# Reshaping a minibinder against DnaK

An aspartate lay on a target helix, its charge close to a histidine and to oily isoleucine and valine side chains. That mixed surface belonged to the molecular chaperone DnaK from Ectobacillus, possibly a single domain of it, and a 70-residue minibinder was modelled against it.

Target sequence: MDTATIYFDIRQELELIRRELRARLAQEQHQMYFMETSVELFGPVLTEEEAKRRTVLQHIQEDLKDVELALCKMDNGTYGVCEETGQTLSLRQLHIMPTARTMNELLYQRLQSV

Starting binder: DREAAIATLREMARLARRPLRYYPVARFARETGLGPEFRAAVSPGELDLLRFYFRDDPRFQEILEKVEAQ

Predicted structure:
Amino acid sequence: MDTATIYFDIRQELELIRRELRARLAQEQHQMYFMETSVELFGPVLTEEEAKRRTVLQHIQEDLKDVELALCKMDNGTYGVCEETGQTLSLRQLHIMPTARTMNELLYQRLQSV
Amino acid sequence: DREAAIATLREMARLARRPLRYYPVARFARETGLGPEFRAAVSPGELDLLRFYFRDDPRFQEILEKVEAQ
Repeated sequence: MDTATIYFDIRQELELIRRELRARLAQEQHQMYFMETSVELFGPVLTEEEAKRRTVLQHIQEDLKDVELALCKMDNGTYGVCEETGQTLSLRQLHIMPTARTMNELLYQRLQSV
Repeated sequence: DREAAIATLREMARLARRPLRYYPVARFARETGLGPEFRAAVSPGELDLLRFYFRDDPRFQEILEKVEAQ
């Protein structure tokens, strides 16, 4: 089976998301460095913004990890398989959530069929 | 049915854990008319985080606006 053809559009979307997340990661890391070196000048308000941006930075890293795992699975031919059951995830389900690893992450599709 | 849709929404929100995975949750809430249930399943702090995280994504912002109008 040629998975490169089946998942072509999904791969293109994931590659764009990865590029965006990598760029955002670099930007947020730079902003965090700047804020950490400035905290004594700006006080508690900057500290609250620093905490919010640190949380966002962590989430960017987690989302990037999911995207990179999905692309890695495409490269090694294991993309689109439920990690819990071994069942193949449908193309429709993967268009909805391309980073899905299990059937349970896609439950709402059952309510849309029929 | 509506009860099954609410249960599905809650489970999707519980499993998301990070902003990118909330995209289909918000879309599902919009399509099923479950805006109040979405806001109940996603805390105010998480919702504020999603608005900030996706601030440059006009499609997600439009989804949130429609969900909040429900």

The aspartate was the target's Asp63, and the binder's Leu20 and Tyr53 both met it. Every structure and binding effect described here was inferred by computation, not observed. Each mutant was built on the best design so far and compared with it, and replacements always refer to the binder.

## M12K

M12K underperformed in silico. Met12, in the binder's first helix, had rested against the target's Tyr108. The mutant could not be placed reliably, perhaps because a charged lysine suited that greasy contact poorly.

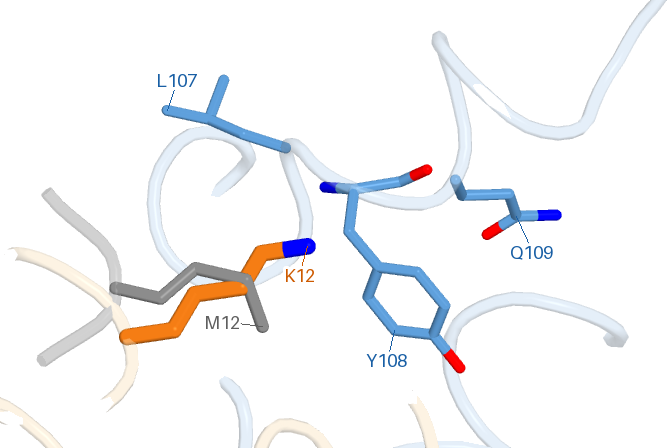
M12K laid onto the earlier pose, with the old side chain gray, the new one orange and the target's Leu107, Tyr108 and Gln109 blue. Each close-up shows one of several predicted models, with close polar atoms joined by dashes; the text goes by what most predictions agree on, which may be fewer bonds.

## A4E

With A4E, the prediction held level. Ala4 had made no steady contact, and glutamate only grazed the target's Leu111, so the alanine stayed.

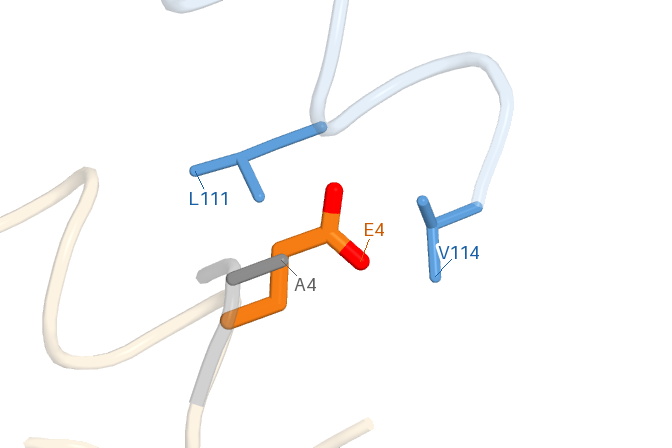
A4E near the target's Leu111 and Val114.

## P19S/D48Y

P19S/D48Y came out far behind in the prediction. The binder's Pro19 had leaned on the target's His59, and its Asp48 had formed a salt bridge with the target's Lys52. No dependable pose remained, and either the lost rigid ring or the lost charge might have been responsible.

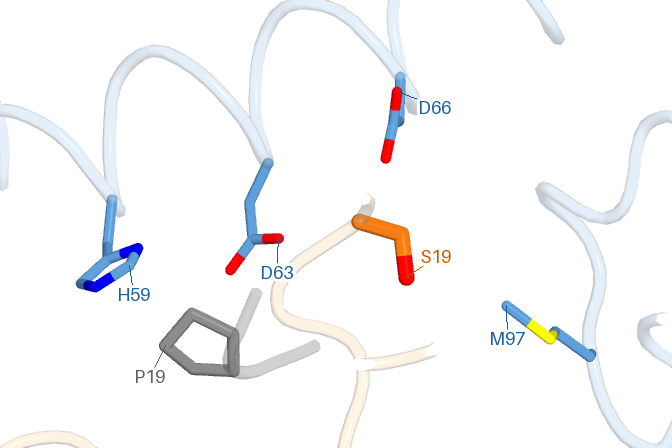
P19S on the earlier pose, with the target's His59, Asp63, Asp66 and Met97.

## R21A

By the model, R21A was less likely to bind. Arg21, in the second helix, had bridged to the target's Asp66 and Glu105, touched Met97 and hydrogen-bonded to the Thr99 backbone. Alanine was probably too short to reach these partners, and the placement became uncertain.

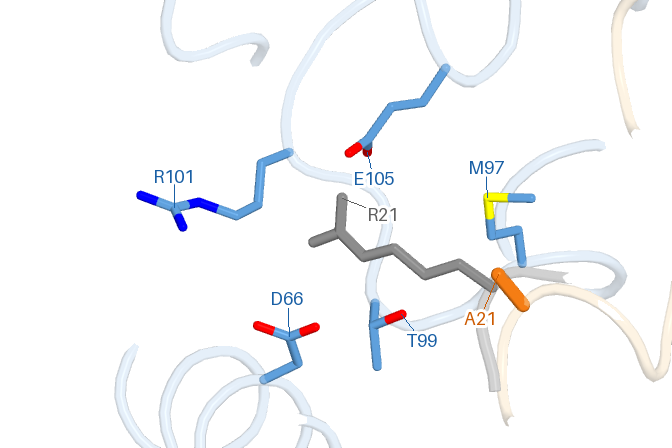
R21A with the target's Asp66, Met97, Thr99 and Glu105.

## L20H/D48E

L20H/D48E fell behind in the prediction. Leu20 had lain against the target's Asp63, with a backbone hydrogen bond as well. Histidine made that position more polar, while glutamate lengthened the acid that had paired with the target's Lys52. The pose was unreliable, and the two effects could not be separated.

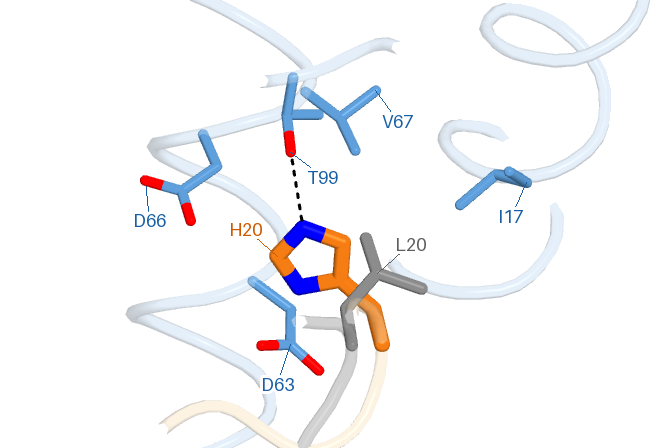
L20H among the target's Ile17, Asp63, Asp66 and Val67.

## E11L

E11L underperformed in silico. Glu11 had touched the target's Leu107, seemingly a natural partner for another leucine, yet no trustworthy pose emerged. The contacts did not explain this.

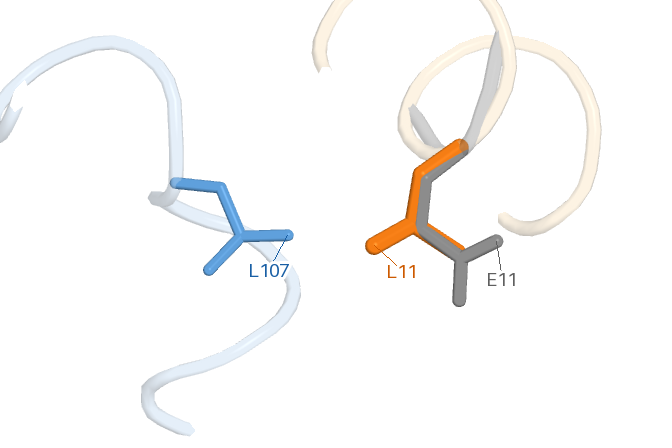
E11L on the earlier pose, beside the target's Leu107.

## L20K

The model rated L20K less likely to bind. Lysine might have paired with the target's Asp63, but the complex lost its well-defined arrangement. With the target's Ile17 and Val67 nearby, the position probably preferred a nonpolar side chain, which also fitted the histidine result.

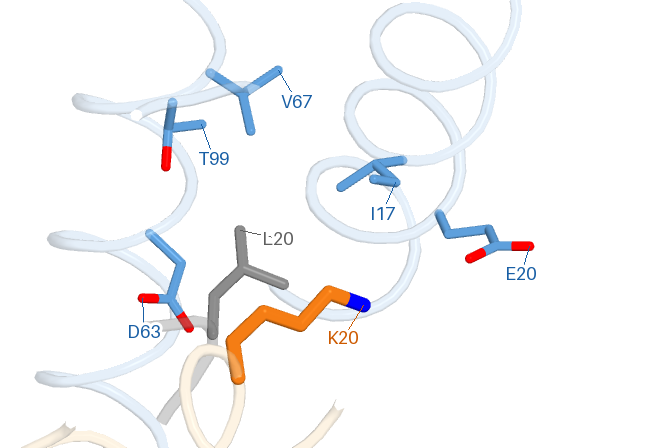
L20K with the target's Ile17, Glu20, Asp63 and Val67.

## Y53F

Y53F came out behind in the prediction. Tyr53, in the fourth helix, had nestled against the target's His59 and Ile60 and hydrogen-bonded to Asp63, while its backbone engaged the target's Arg24. Phenylalanine removed only the hydroxyl, yet the pose became doubtful, suggesting that the Asp63 bond mattered. The starting binder remained the best design so far.

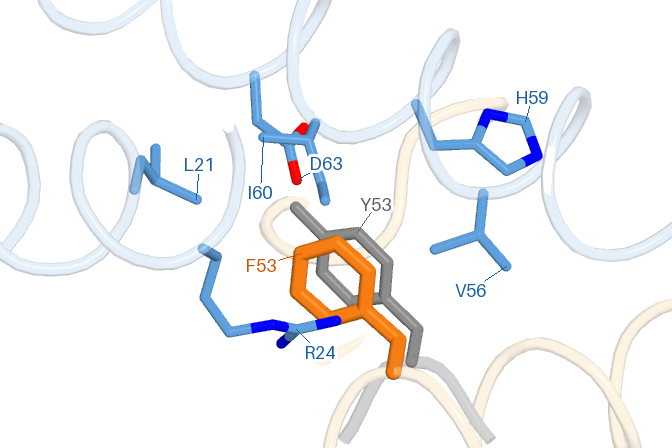
Y53F with the target's Arg24, His59, Ile60 and Asp63.

## R18K/D57S

R18K/D57S outperformed the starting binder in silico by a wide margin. Both positions lay in loops. Lys18 kept arginine's salt bridge to the target's Asp66 but shed its packing against Glu62 and Asp63. Ser57 brushed the target's Glu20, where aspartate had made no steady contact and might have been repelled.

Elsewhere, the binder's Phe52 backbone and Arg55 gained contacts with the target's Arg24, and Tyr53 reached the target's Leu21, while Glu11 left Leu107. Neither replacement could be credited alone, and both were carried forward.

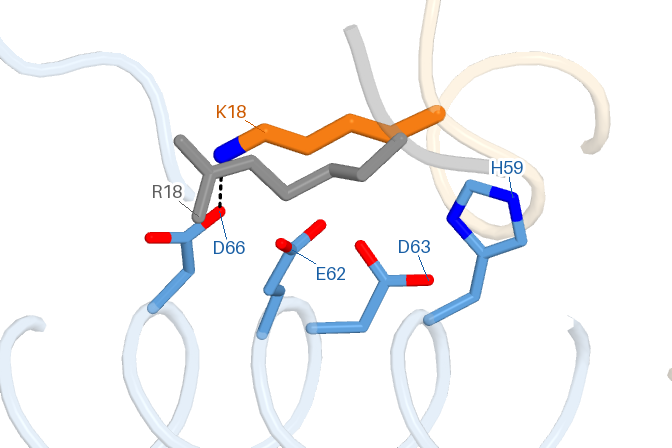
R18K with the target's His59, Glu62, Asp63 and Asp66.

## K18R/P19V

K18R/P19V was much less likely to bind, by the model. The restored arginine still bridged to the target's Asp66, and valine touched His59 as proline had. However, the new contacts from the binder's Phe52 and Arg55 to the target's Arg24 vanished. The binder may have sat differently, though either replacement could have caused that.

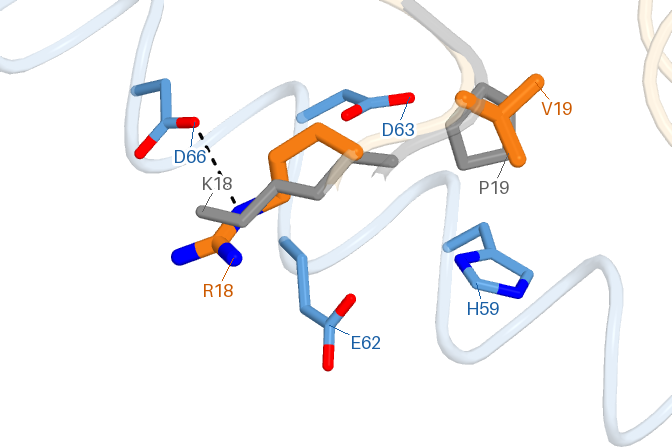
K18R/P19V with the target's His59, Glu62, Asp63 and Asp66.

## R21H/Y53H

In silico, R21H/Y53H underperformed badly. Arg21 had been contacting the target's Met97 and Glu105, and Tyr53 had spanned the target's Leu21, His59, Ile60 and Asp63. The shorter histidines presumably could not reproduce that reach. No credible pose resulted, and their separate costs were unknown.

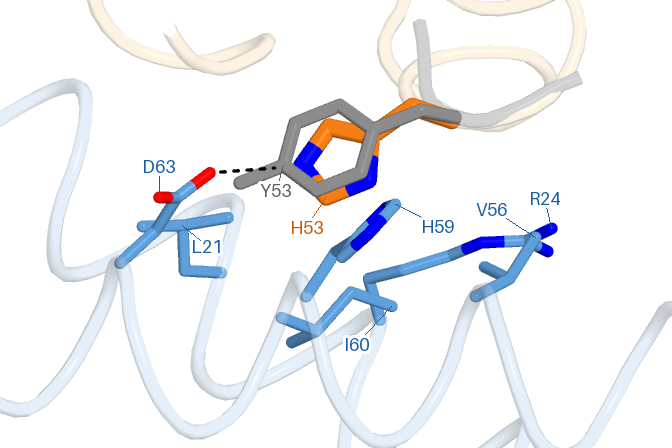
Y53H with the target's Leu21, His59, Ile60 and Asp63.

## P24F

P24F came out far ahead in the prediction. Pro24, in the second helix, had touched the target's Ile96, whereas phenylalanine spread across Ile17, Met97 and Pro98. The large ring apparently filled a hydrophobic patch that proline had left open.

The binder's Met12 and Phe28 now met the target's Ile96, and Tyr53 reached Val56. Some contacts disappeared, including the salt bridge from the binder's Asp48 to the target's Lys52, but this became the best design so far.

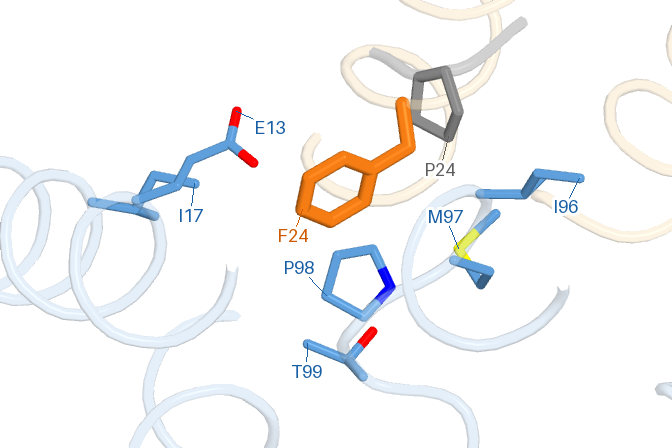
P24F with the target's Ile17, Ile96, Met97 and Pro98.

## F24K/F52E

F24K/F52E made binding far less likely, by the model. Lys24 traded the hydrophobic patch for a salt bridge to the target's Glu13 and a hydrogen bond to the His95 backbone. Glu52 still touched the target's Lys52 and Val56, but the pose shifted and the binder's Phe28 left Ile96. The new polar bonds seemed poor compensation for the lost packing.

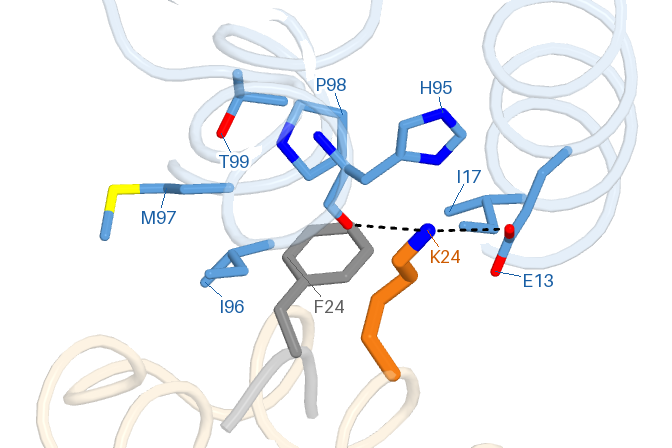
F24K with the target's Glu13, Ile17, His95 and Met97.

## A40E

A40E left the prediction essentially unchanged. Neither side chain at this third-helix position made steady contact with the target, and the replacement was not kept.

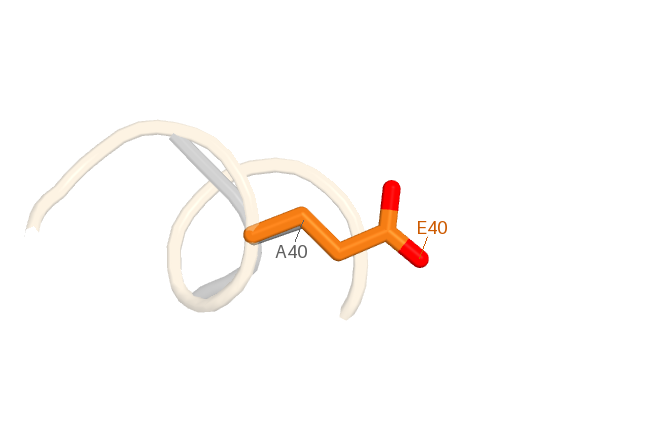
A40E, with no target residue close enough to draw.

## T8I

T8I performed about equally in silico and was set aside. Threonine had skimmed the target's Leu111, while isoleucine settled against Tyr108, Arg110 and Leu111. The binder's Tyr53 also lost a hydrogen bond to the target's Ile60 backbone, which may have offset the added packing.

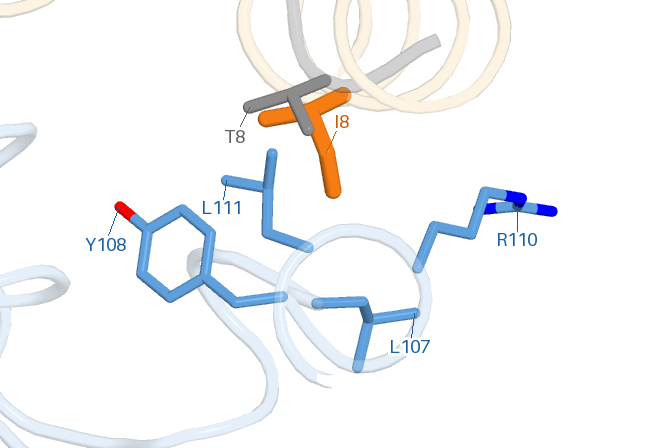
T8I with the target's Tyr108, Arg110 and Leu111.

## R55K

By the model, R55K was about as likely to bind. The binder's Arg55 had bridged to the target's Glu28 while lying near the like charges of Arg24 and Arg53. Lysine gave up both the bridge and the closeness to Arg53, plausibly an even trade. Arginine stayed.

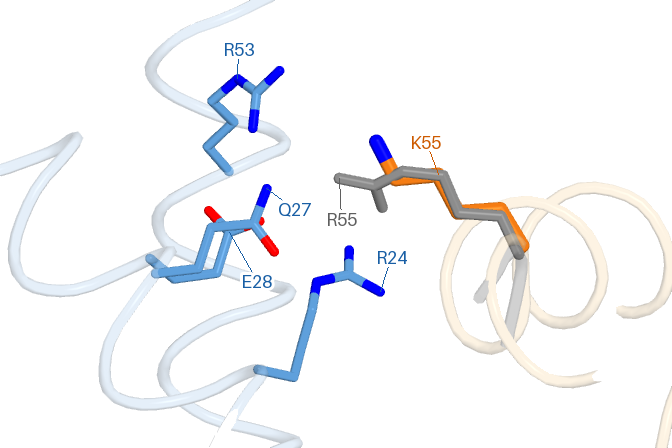
R55K with the target's Arg24, Glu28 and Arg53.

## F52E/R55K

F52E/R55K drew level in the prediction and was not adopted. Glu52 exchanged packing on the target's Lys52 and Val56 for a salt bridge and backbone hydrogen bond to Arg24, but approached the acidic Glu28. Lys55 again sat near the target's Arg24. Since glutamate was tolerated here, F24K became the likelier cause of the earlier F24K/F52E drop.

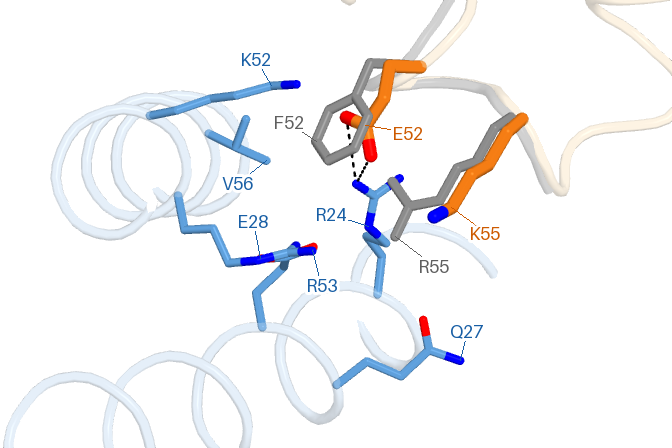
F52E/R55K with the target's Arg24, Glu28, Lys52 and Val56.

## F52Y

F52Y made no real difference in silico. Tyrosine lay against the target's Lys52 and Val56 just as phenylalanine had, its hydroxyl finding no evident role. Phenylalanine stayed.

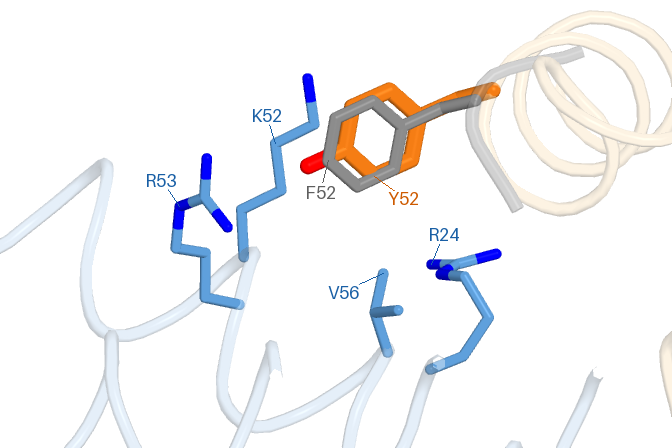
F52Y with the target's Arg24, Lys52, Arg53 and Val56.

## R21Q/F60M

R21Q/F60M came out even in the prediction and was not kept. By now Arg21 only packed against the target's Met97, which glutamine also managed, so its charge seemed dispensable in this setting. Met60, in the fifth helix, reached the target's Ile17 where phenylalanine had no steady contact, while the binder's Phe52 slipped off the target's Lys52.

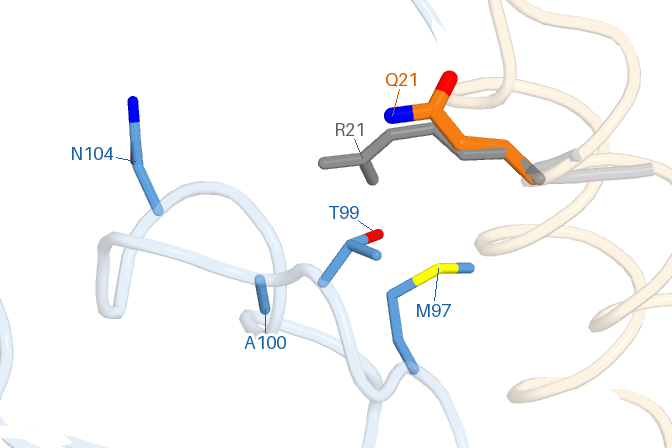
R21Q with the target's Met97, Thr99 and Asn104.

## The resulting design

The best design overall carried R18K/P24F/D57S. It far outperformed the starting binder in silico, and its interface was predicted with confidence.

Final binder: DREAAIATLREMARLARKPLRYYFVARFARETGLGPEFRAAVSPGELDLLRFYFRDSPRFQEILEKVEAQ

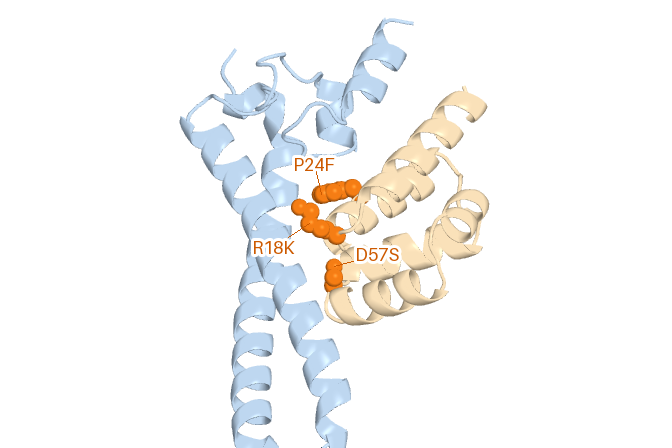
The final complex, with the target pale blue, the binder pale orange and the changed side chains as orange spheres.

## What the target asked of a binder

The predictions favored a hydrophobic center with well-placed polar bonds around it. Binder position 24 did best with a large aromatic ring over the target's Ile17, Met97 and Pro98, supported by Met12 and Phe28 on Ile96. Position 20 favored leucine against the target's Ile17 and Asp63. Position 53 favored tyrosine, its ring among the target's Leu21, Val56, His59 and Ile60 and its hydroxyl reaching Asp63.

Around that center, the favored design paired Lys18 with the target's Asp66, alongside Ser57, and kept Pro19 against His59, although those positions were never changed singly. Position 21 appeared to need enough length to reach the target's Met97. Binder positions 4, 8, 40, 52 and 55 tolerated the replacements tried, with little predicted gain.

The predictions argued against lysine at binder positions 12, 20 and probably 24, leucine at 11, alanine at 21, and removing the Tyr53 hydroxyl.